The starting design is a 63-residue minibinder with three helices, modelled against a RelE/ParE family toxin from a type II toxin-antitoxin system of Planktothrix.

Target: MRKINYYKTASGNDPVKKFIDSLSPKQQDKIFYVFGIIEDDEVVSGKFLKPLINNLWEIKVGNNGFRFIYFLEPNNLMILTNGFAKKTGETPLPEIKLAKKRRQDYLNRKELK

Starting design: SRFSLYQEMSREEKRQYIRMLRRELRALRRRLAAAGGSGSEEEEEFVEEFAEDSAELEQARAA

Modelled complex:
Amino acid sequence: MRKINYYKTASGNDPVKKFIDSLSPKQQDKIFYVFGIIEDDEVVSGKFLKPLINNLWEIKVGNNGFRFIYFLEPNNLMILTNGFAKKTGETPLPEIKLAKKRRQDYLNRKELK
Amino acid sequence: SRFSLYQEMSREEKRQYIRMLRRELRALRRRLAAAGGSGSEEEEEFVEEFAEDSAELEQARAA
């Protein structure tokens, strides 16, 4: 079973939580519904999950809605690094760069423990 | 926050919440269809995307 978890900065901030908290209740319900499908179903179509590069993936919420970048850890653990509103057809390069940076930060701090 | 409450739910609580959302959205879709699509464009797109997501899930479970 998949599990969605959220990247936190060294100071304990949760960027994805902050992004989702800024949205309307209707937008939040759509996100929660899609996350629920991803966590509960054994087979999840490419409608919801898209590979990006180098163990980075994207959750798609709505056609013109929201996107969340994540990477995979063992045991089907998904670590979400950033969320954003979709403005164009392609994932913005700054969001990909930010996800790579946060993935490295996560992995570095995980090893020091 | 609503997101924090969602995160603290058990897996079964999340399943119940998702089932409730599906029921509410199906009811809204029926009301919009009966009214000839007179809801806002955002509401109609939102409801149709939920309907597409639900249908894809049902098809995958049936396979």
């Amino acid at each position: 079973m998949r599990k969605i978890n959220y990247y936190k900065t060294a100071s304990g901030n949760d960027p994805v939580k902050k992004f989702i908290d800024s949205l309307s209740p209707k937008q939040q319900d759509k996100i929660f519904y899609v996350f629920g499908i991803i966590e509960d179903d054994e087979v999840v179509s490419g409608k919801f999950l898209k590979p990006l590069i180098n163990n980075l993936w994207e959750i798609k919420v709505g056609n013109n809605g929201f996107r969340f970048i994540y990477f995979l850890e063992p045991n089907n653990l998904m670590i979400l690094t950033n969320g954003f509103a979709k403005k164009t057809g392609e994932t913005p390069l700054p969001e990909i760069k930010l996800a790579k940076k946060r993935r490295q930060d996560y992995l570095n701090r995980k090893e020091l423990k | 926050s609503r997101f924090s409450l969602y995160q603290e739910m058990s897996r079964e609580e999340k399943r119940q919440y998702i089932r409730m959302l599906r029921r509410e959205l199906r009811a809204l879709r029926r009301r919009l269809a009966a009214a000839g699509g007179s809801g806002s464009e955002e509401e109609e797109e939102f409801v149709e995307e939920f309907a597409e997501d639900s249908a894809e899930l049902e098809q995958a479970r049936a396979a």

Binder helix 1 lies near target I20 and F32, helix 2 crosses target Y33 and G36, and helix 3 runs from target K26 toward the loop carrying D41 and K47. All structures and changes in binding here are computed, not measured. Each design mutates the baseline, the best sequence so far.

## Design 1: position 15

For the R15->V variant, binding to the target probably deteriorates. In helix 2, R15 packs against target D40 and forms a salt bridge with it, which valine cannot do. The variant's placement is too uncertain to confirm that explanation. R15 stays.

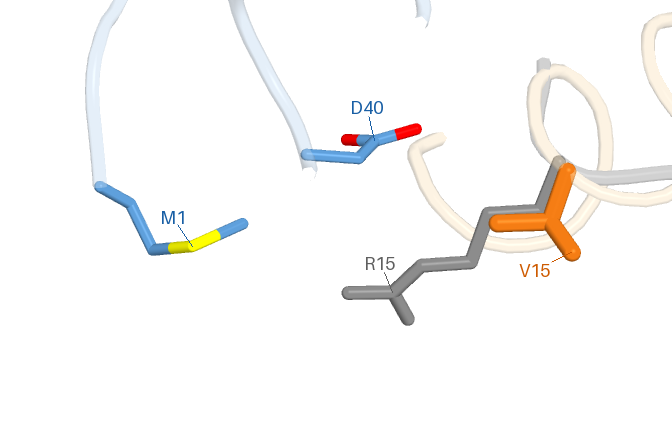
R15->V near target M1 and D40, with the old side chain gray, the new one orange and target residues blue. These views use one predicted model apiece and draw its polar contacts as dashes; only those that persist from model to model count as bonds in the text.

## Design 2: positions 17 and 46

The sequence containing Y17->L + F46->Y is predicted to bind more tightly, and becomes the baseline. In helix 2, leucine gives up the tyrosine's hydrogen bond to target D29 but still rests on target F32. In helix 3, the ring at 46 shifts from target K30 to K26. Neither mutation can be credited alone.

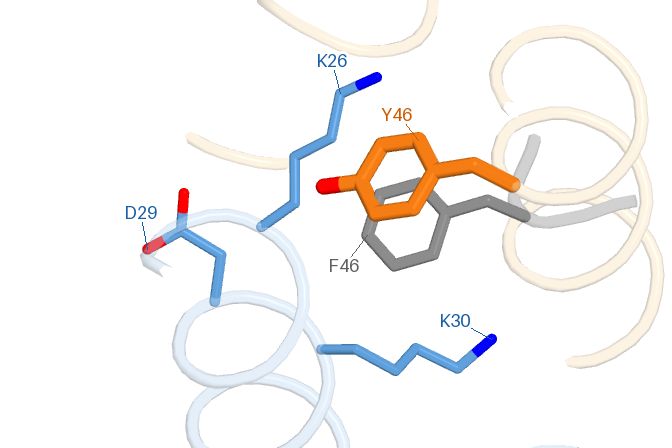
F46->Y beside target K26, D29 and K30.

## Design 3: position 54

Relative to the baseline, S54->M seems to favor complex formation strongly, and is carried forward. This helix 3 position trades a hydrogen bond to target Y33 for packing against it. A flexible, nonpolar side chain plausibly covers the ring better, outweighing the loss of binder D53's salt bridges.

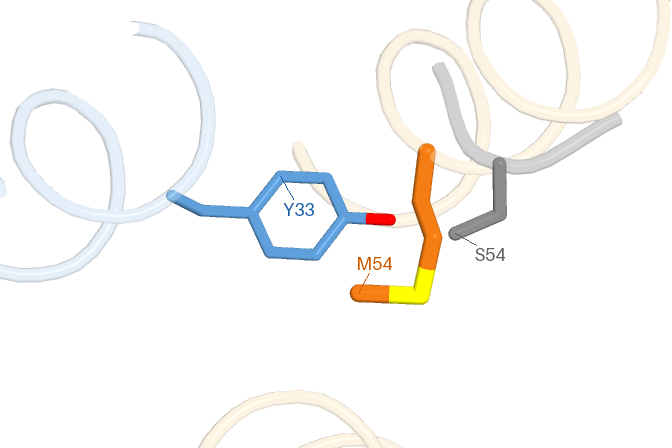
S54->M beside target Y33.

## Design 4: position 57

With L57->V, binding probably improves, and the baseline takes on the mutation. Valine, in helix 3, loses leucine's contact with target V34 but keeps Y33, I37 and F48. Its smaller size may let the helix settle: binder D53 regains salt bridges to target K30 and K47, and binder E56 again hydrogen-bonds to target S45.

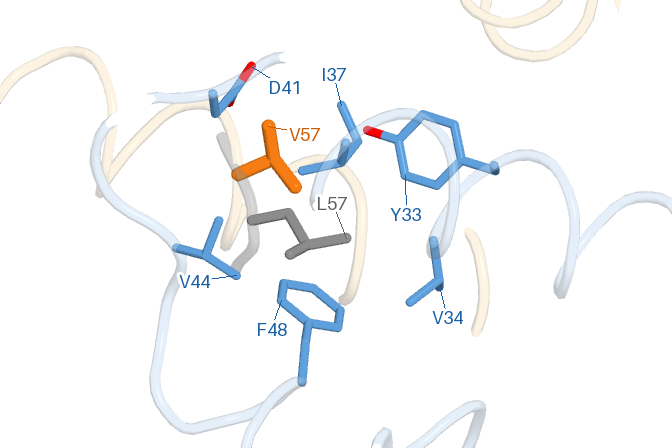
L57->V among target Y33, V34, I37 and F48.

## Design 5: position 3

The sequence containing F3->Y is expected to bind more loosely, so F3 remains. Both rings pack from helix 1 against target Y6, K17, I20 and F32. The hydroxyl adds a hydrogen bond to target D14, but binder S1 and R2 lose hydrogen bonds, suggesting that it displaces the binder's N-terminus.

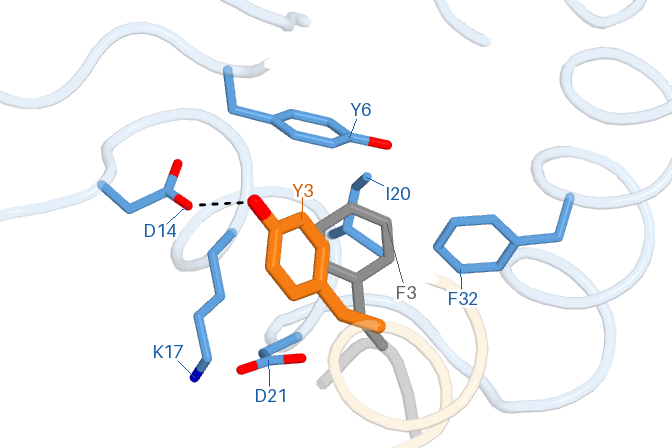
F3->Y among target Y6, D14, K17, I20 and F32.

## Design 6: position 46

Y46->H seems to disfavor complex formation strongly, and is dropped. Histidine still touches target K26 but lacks tyrosine's hydrogen bond to its backbone, probably because it is shorter. Along helix 3, binder E49 also loses its contacts with target G62 and the N63 backbone.

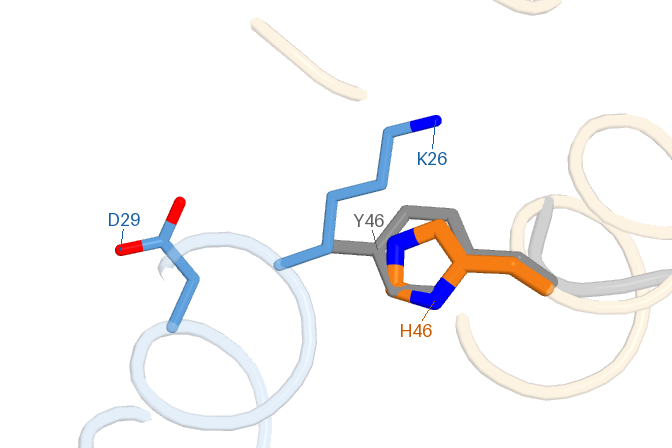
Y46->H beside target K26 and D29.

## Design 7: positions 2 and 61

For R2->V + R61->K, binding probably deteriorates, and the baseline stands. In helix 1, R2 forms a salt bridge with target D29, hydrogen-bonds to Q28 and the P25 backbone, and packs on P25 and F32. Valine keeps only F32. In helix 3, lysine merely grazes target D41, arginine's salt-bridge partner. Either loss could matter.

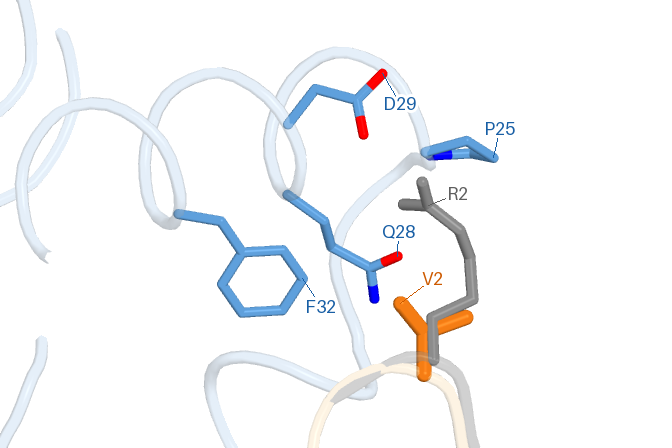
R2->V near target P25, Q28, D29 and F32.

## Design 8: position 54

The sequence containing M54->Y is predicted to bind far more loosely, and is set aside. Despite its size, tyrosine hardly reaches target Y33, and binder F50 loses contact with target D29. A rigid ring apparently cannot fit where methionine bends into place.

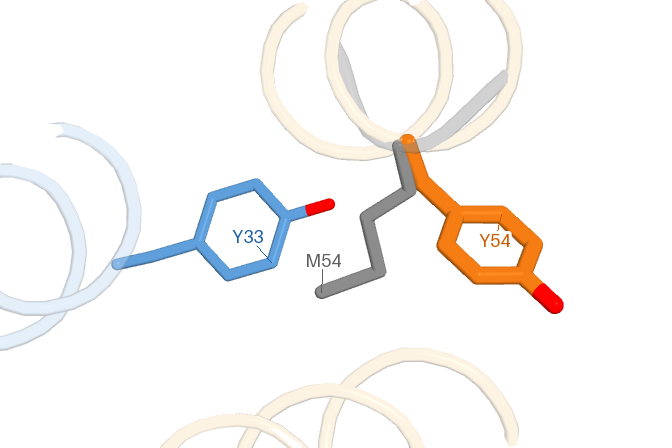
M54->Y beside target Y33.

## Design 9: position 50

Against the baseline, F50->L seems to disfavor complex formation, so F50 is retained. From helix 3, phenylalanine spans target D29, K30 and Y33, whereas leucine reaches only Y33. Binder E43 and Y46 also lose their polar links to target K26, suggesting that the broad ring steadies this stretch.

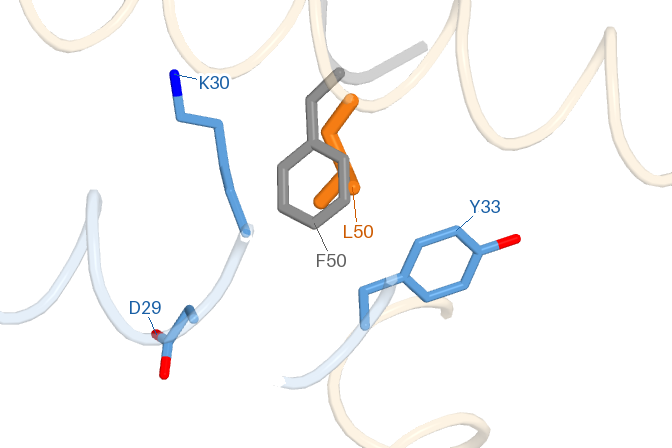
F50->L near target D29, K30 and Y33.

## Design 10: positions 18 and 43

With I18->H + E43->A, binding probably deteriorates sharply, and neither is kept. In helix 2, isoleucine covers target Y33, G36 and I37, while the more polar histidine contacts only Y33, adding a hydrogen bond to its backbone. In helix 3, alanine removes the salt bridge to target K26. Their separate costs are unknown.

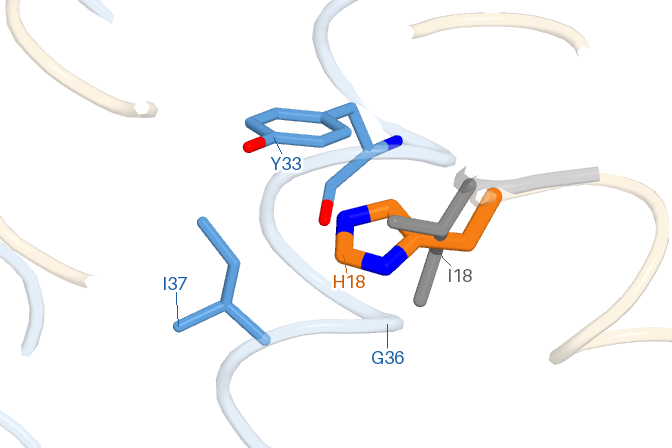
I18->H near target Y33, G36 and I37.

## Design 11: position 56

The E56->Q sequence is expected to bind much more loosely, so E56 stays. This helix 3 glutamate hydrogen-bonds to target S45 and packs against S45, K47 and F48. Glutamine, similar in shape but neutral, makes no lasting contact. Negative charge near target K47 may help hold the helix in place.

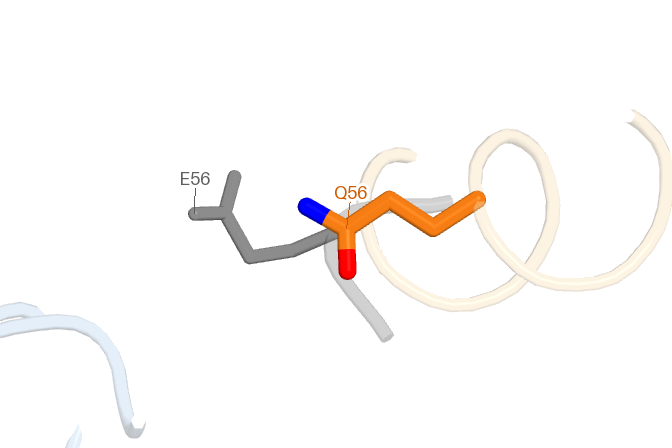
E56->Q, with the old binder laid onto the new pose and no target residue close enough to draw.

## Design 12: positions 57 and 60

V57->I + A60->M seems to disfavor complex formation strongly, leaving the baseline unchanged. Isoleucine keeps valine's partners, target Y33, I37 and F48. Further along helix 3, methionine packs on target V44 and S45, where alanine only brushes V43. Binder D53 loses its salt bridges, so added bulk at either site may shift the helix.

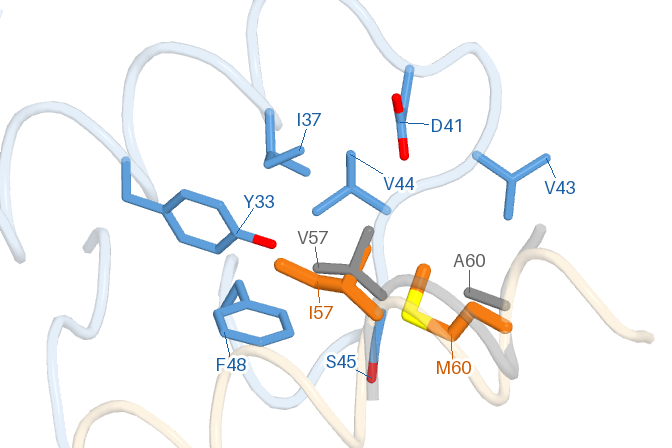
V57->I + A60->M near target Y33, I37, V44, S45 and F48.

## Design 13: position 2

For the R2->E variant, binding probably deteriorates greatly, and arginine is retained. Glutamate holds none of arginine's contacts with target P25, Q28, D29 and F32. Reversing the charge likely turns attraction to D29 into repulsion.

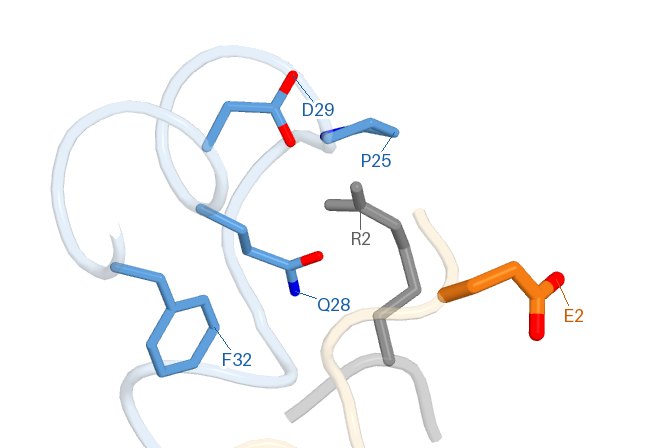
R2->E near target P25, Q28, D29 and F32.

## Design 14: positions 2 and 52

The sequence containing R2->T + E52->A is predicted to bind more loosely, and is dropped. Threonine packs on target Q28 and F32 but lacks arginine's salt bridge and hydrogen bonds. Position 52 in helix 3 only skims target K47 with either side chain, making position 2 the likelier cause, though this is not isolated.

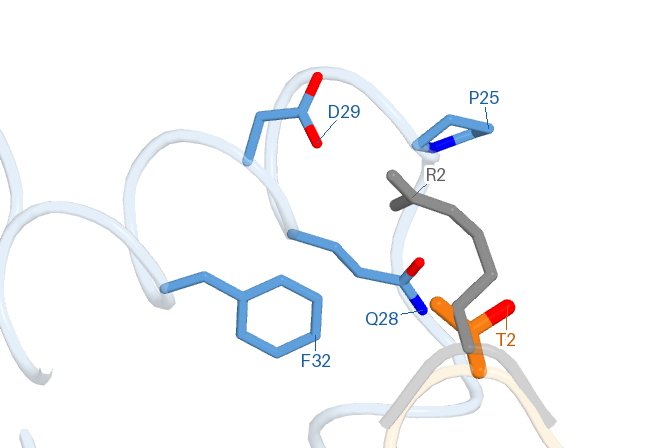
R2->T near target P25, Q28, D29 and F32.

## Design 15: positions 46 and 54

Relative to the baseline, Y46->D + M54->Q seems to disfavor complex formation heavily, and neither is adopted. Aspartate swaps tyrosine's hold on target K26 for a salt bridge to K30. Glutamine hydrogen-bonds to target Y33, as serine does in the starting design. Together, these polar contacts appear to be poor substitutes for the lost packing.

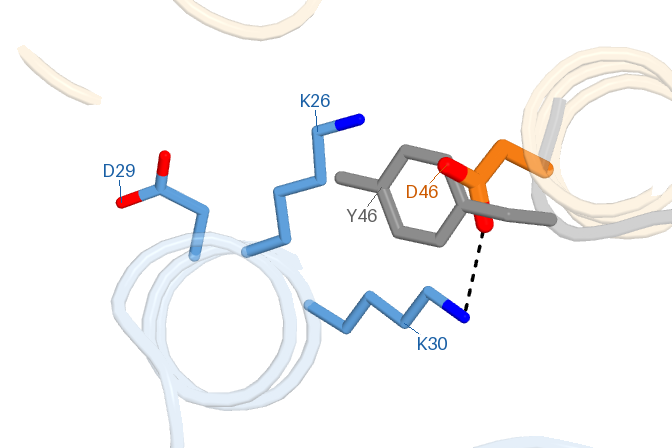
Y46->D near target K26, D29 and K30.

## Design 16: position 61

With R61->S, binding probably deteriorates, so R61 remains. Short, neutral serine scarcely touches target D41 and loses the salt bridge. Lysine also misses that bridge in design 7, suggesting that arginine's reach and guanidinium group matter alongside its charge.

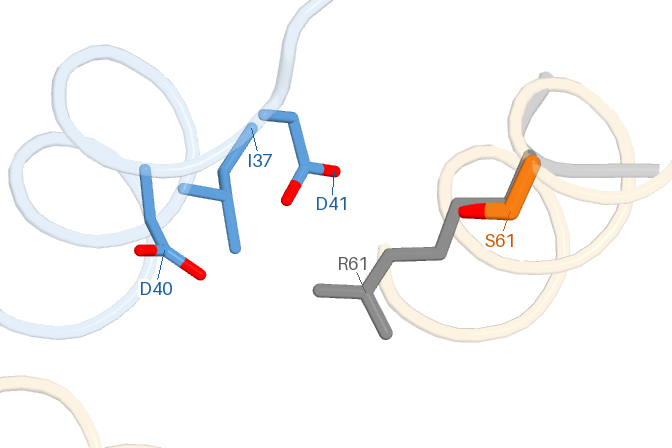
R61->S near target I37, D40 and D41.

## Design 17: position 21

The L21->D sequence is expected to bind far more loosely, and is not kept. From helix 2, leucine packs on target D29 and Y33, while aspartate keeps only Y33. Placing an acid near D29 is probably costly, and binder S1 and R2 also lose contacts.

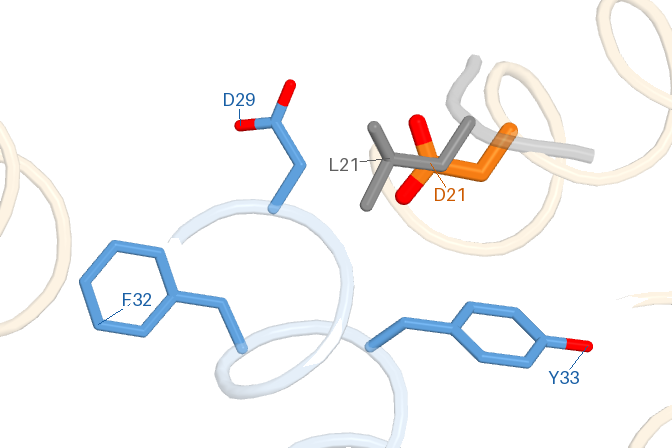
L21->D near target D29, F32 and Y33.

## What the predictions favor

The best design overall is design 4, carrying Y17->L + F46->Y + S54->M + L57->V. It has a confidently modelled interface and is predicted to bind far more tightly than the starting design.

Final design: SRFSLYQEMSREEKRQLIRMLRRELRALRRRLAAAGGSGSEEEEEYVEEFAEDMAEVEQARAA

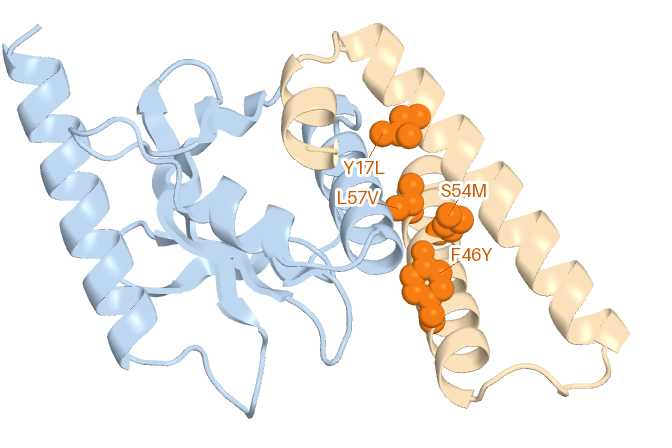
The final complex, with the target pale blue, the binder pale orange and the mutated side chains as orange spheres.

The predictions favor well-fitted nonpolar side chains over the target's F32, Y33, I37 and F48. On the binder, that means phenylalanine at 3 and 50, leucine at 21, flexible methionine at 54 and compact valine at 57. L17 and I18 belong to this surface too, although neither is tested alone. Position 46 suits a tyrosine able to reach the backbone of target K26.

Around that core, the models favor complementary charges: binder R2 facing target D29, R61 facing D41 and, less certainly, R15 facing D40. Binder E56 is favored at the target's S45 and K47 loop, and D53's salt bridges to target K30 and K47 accompany the best design.

The changes to avoid are acids near target D29, neutralizing binder E56, a bulky ring at 54, and enlarging 57 and 60 together. Above all, the predictions caution against giving up close packing on target Y33 and its neighbors for an extra polar contact.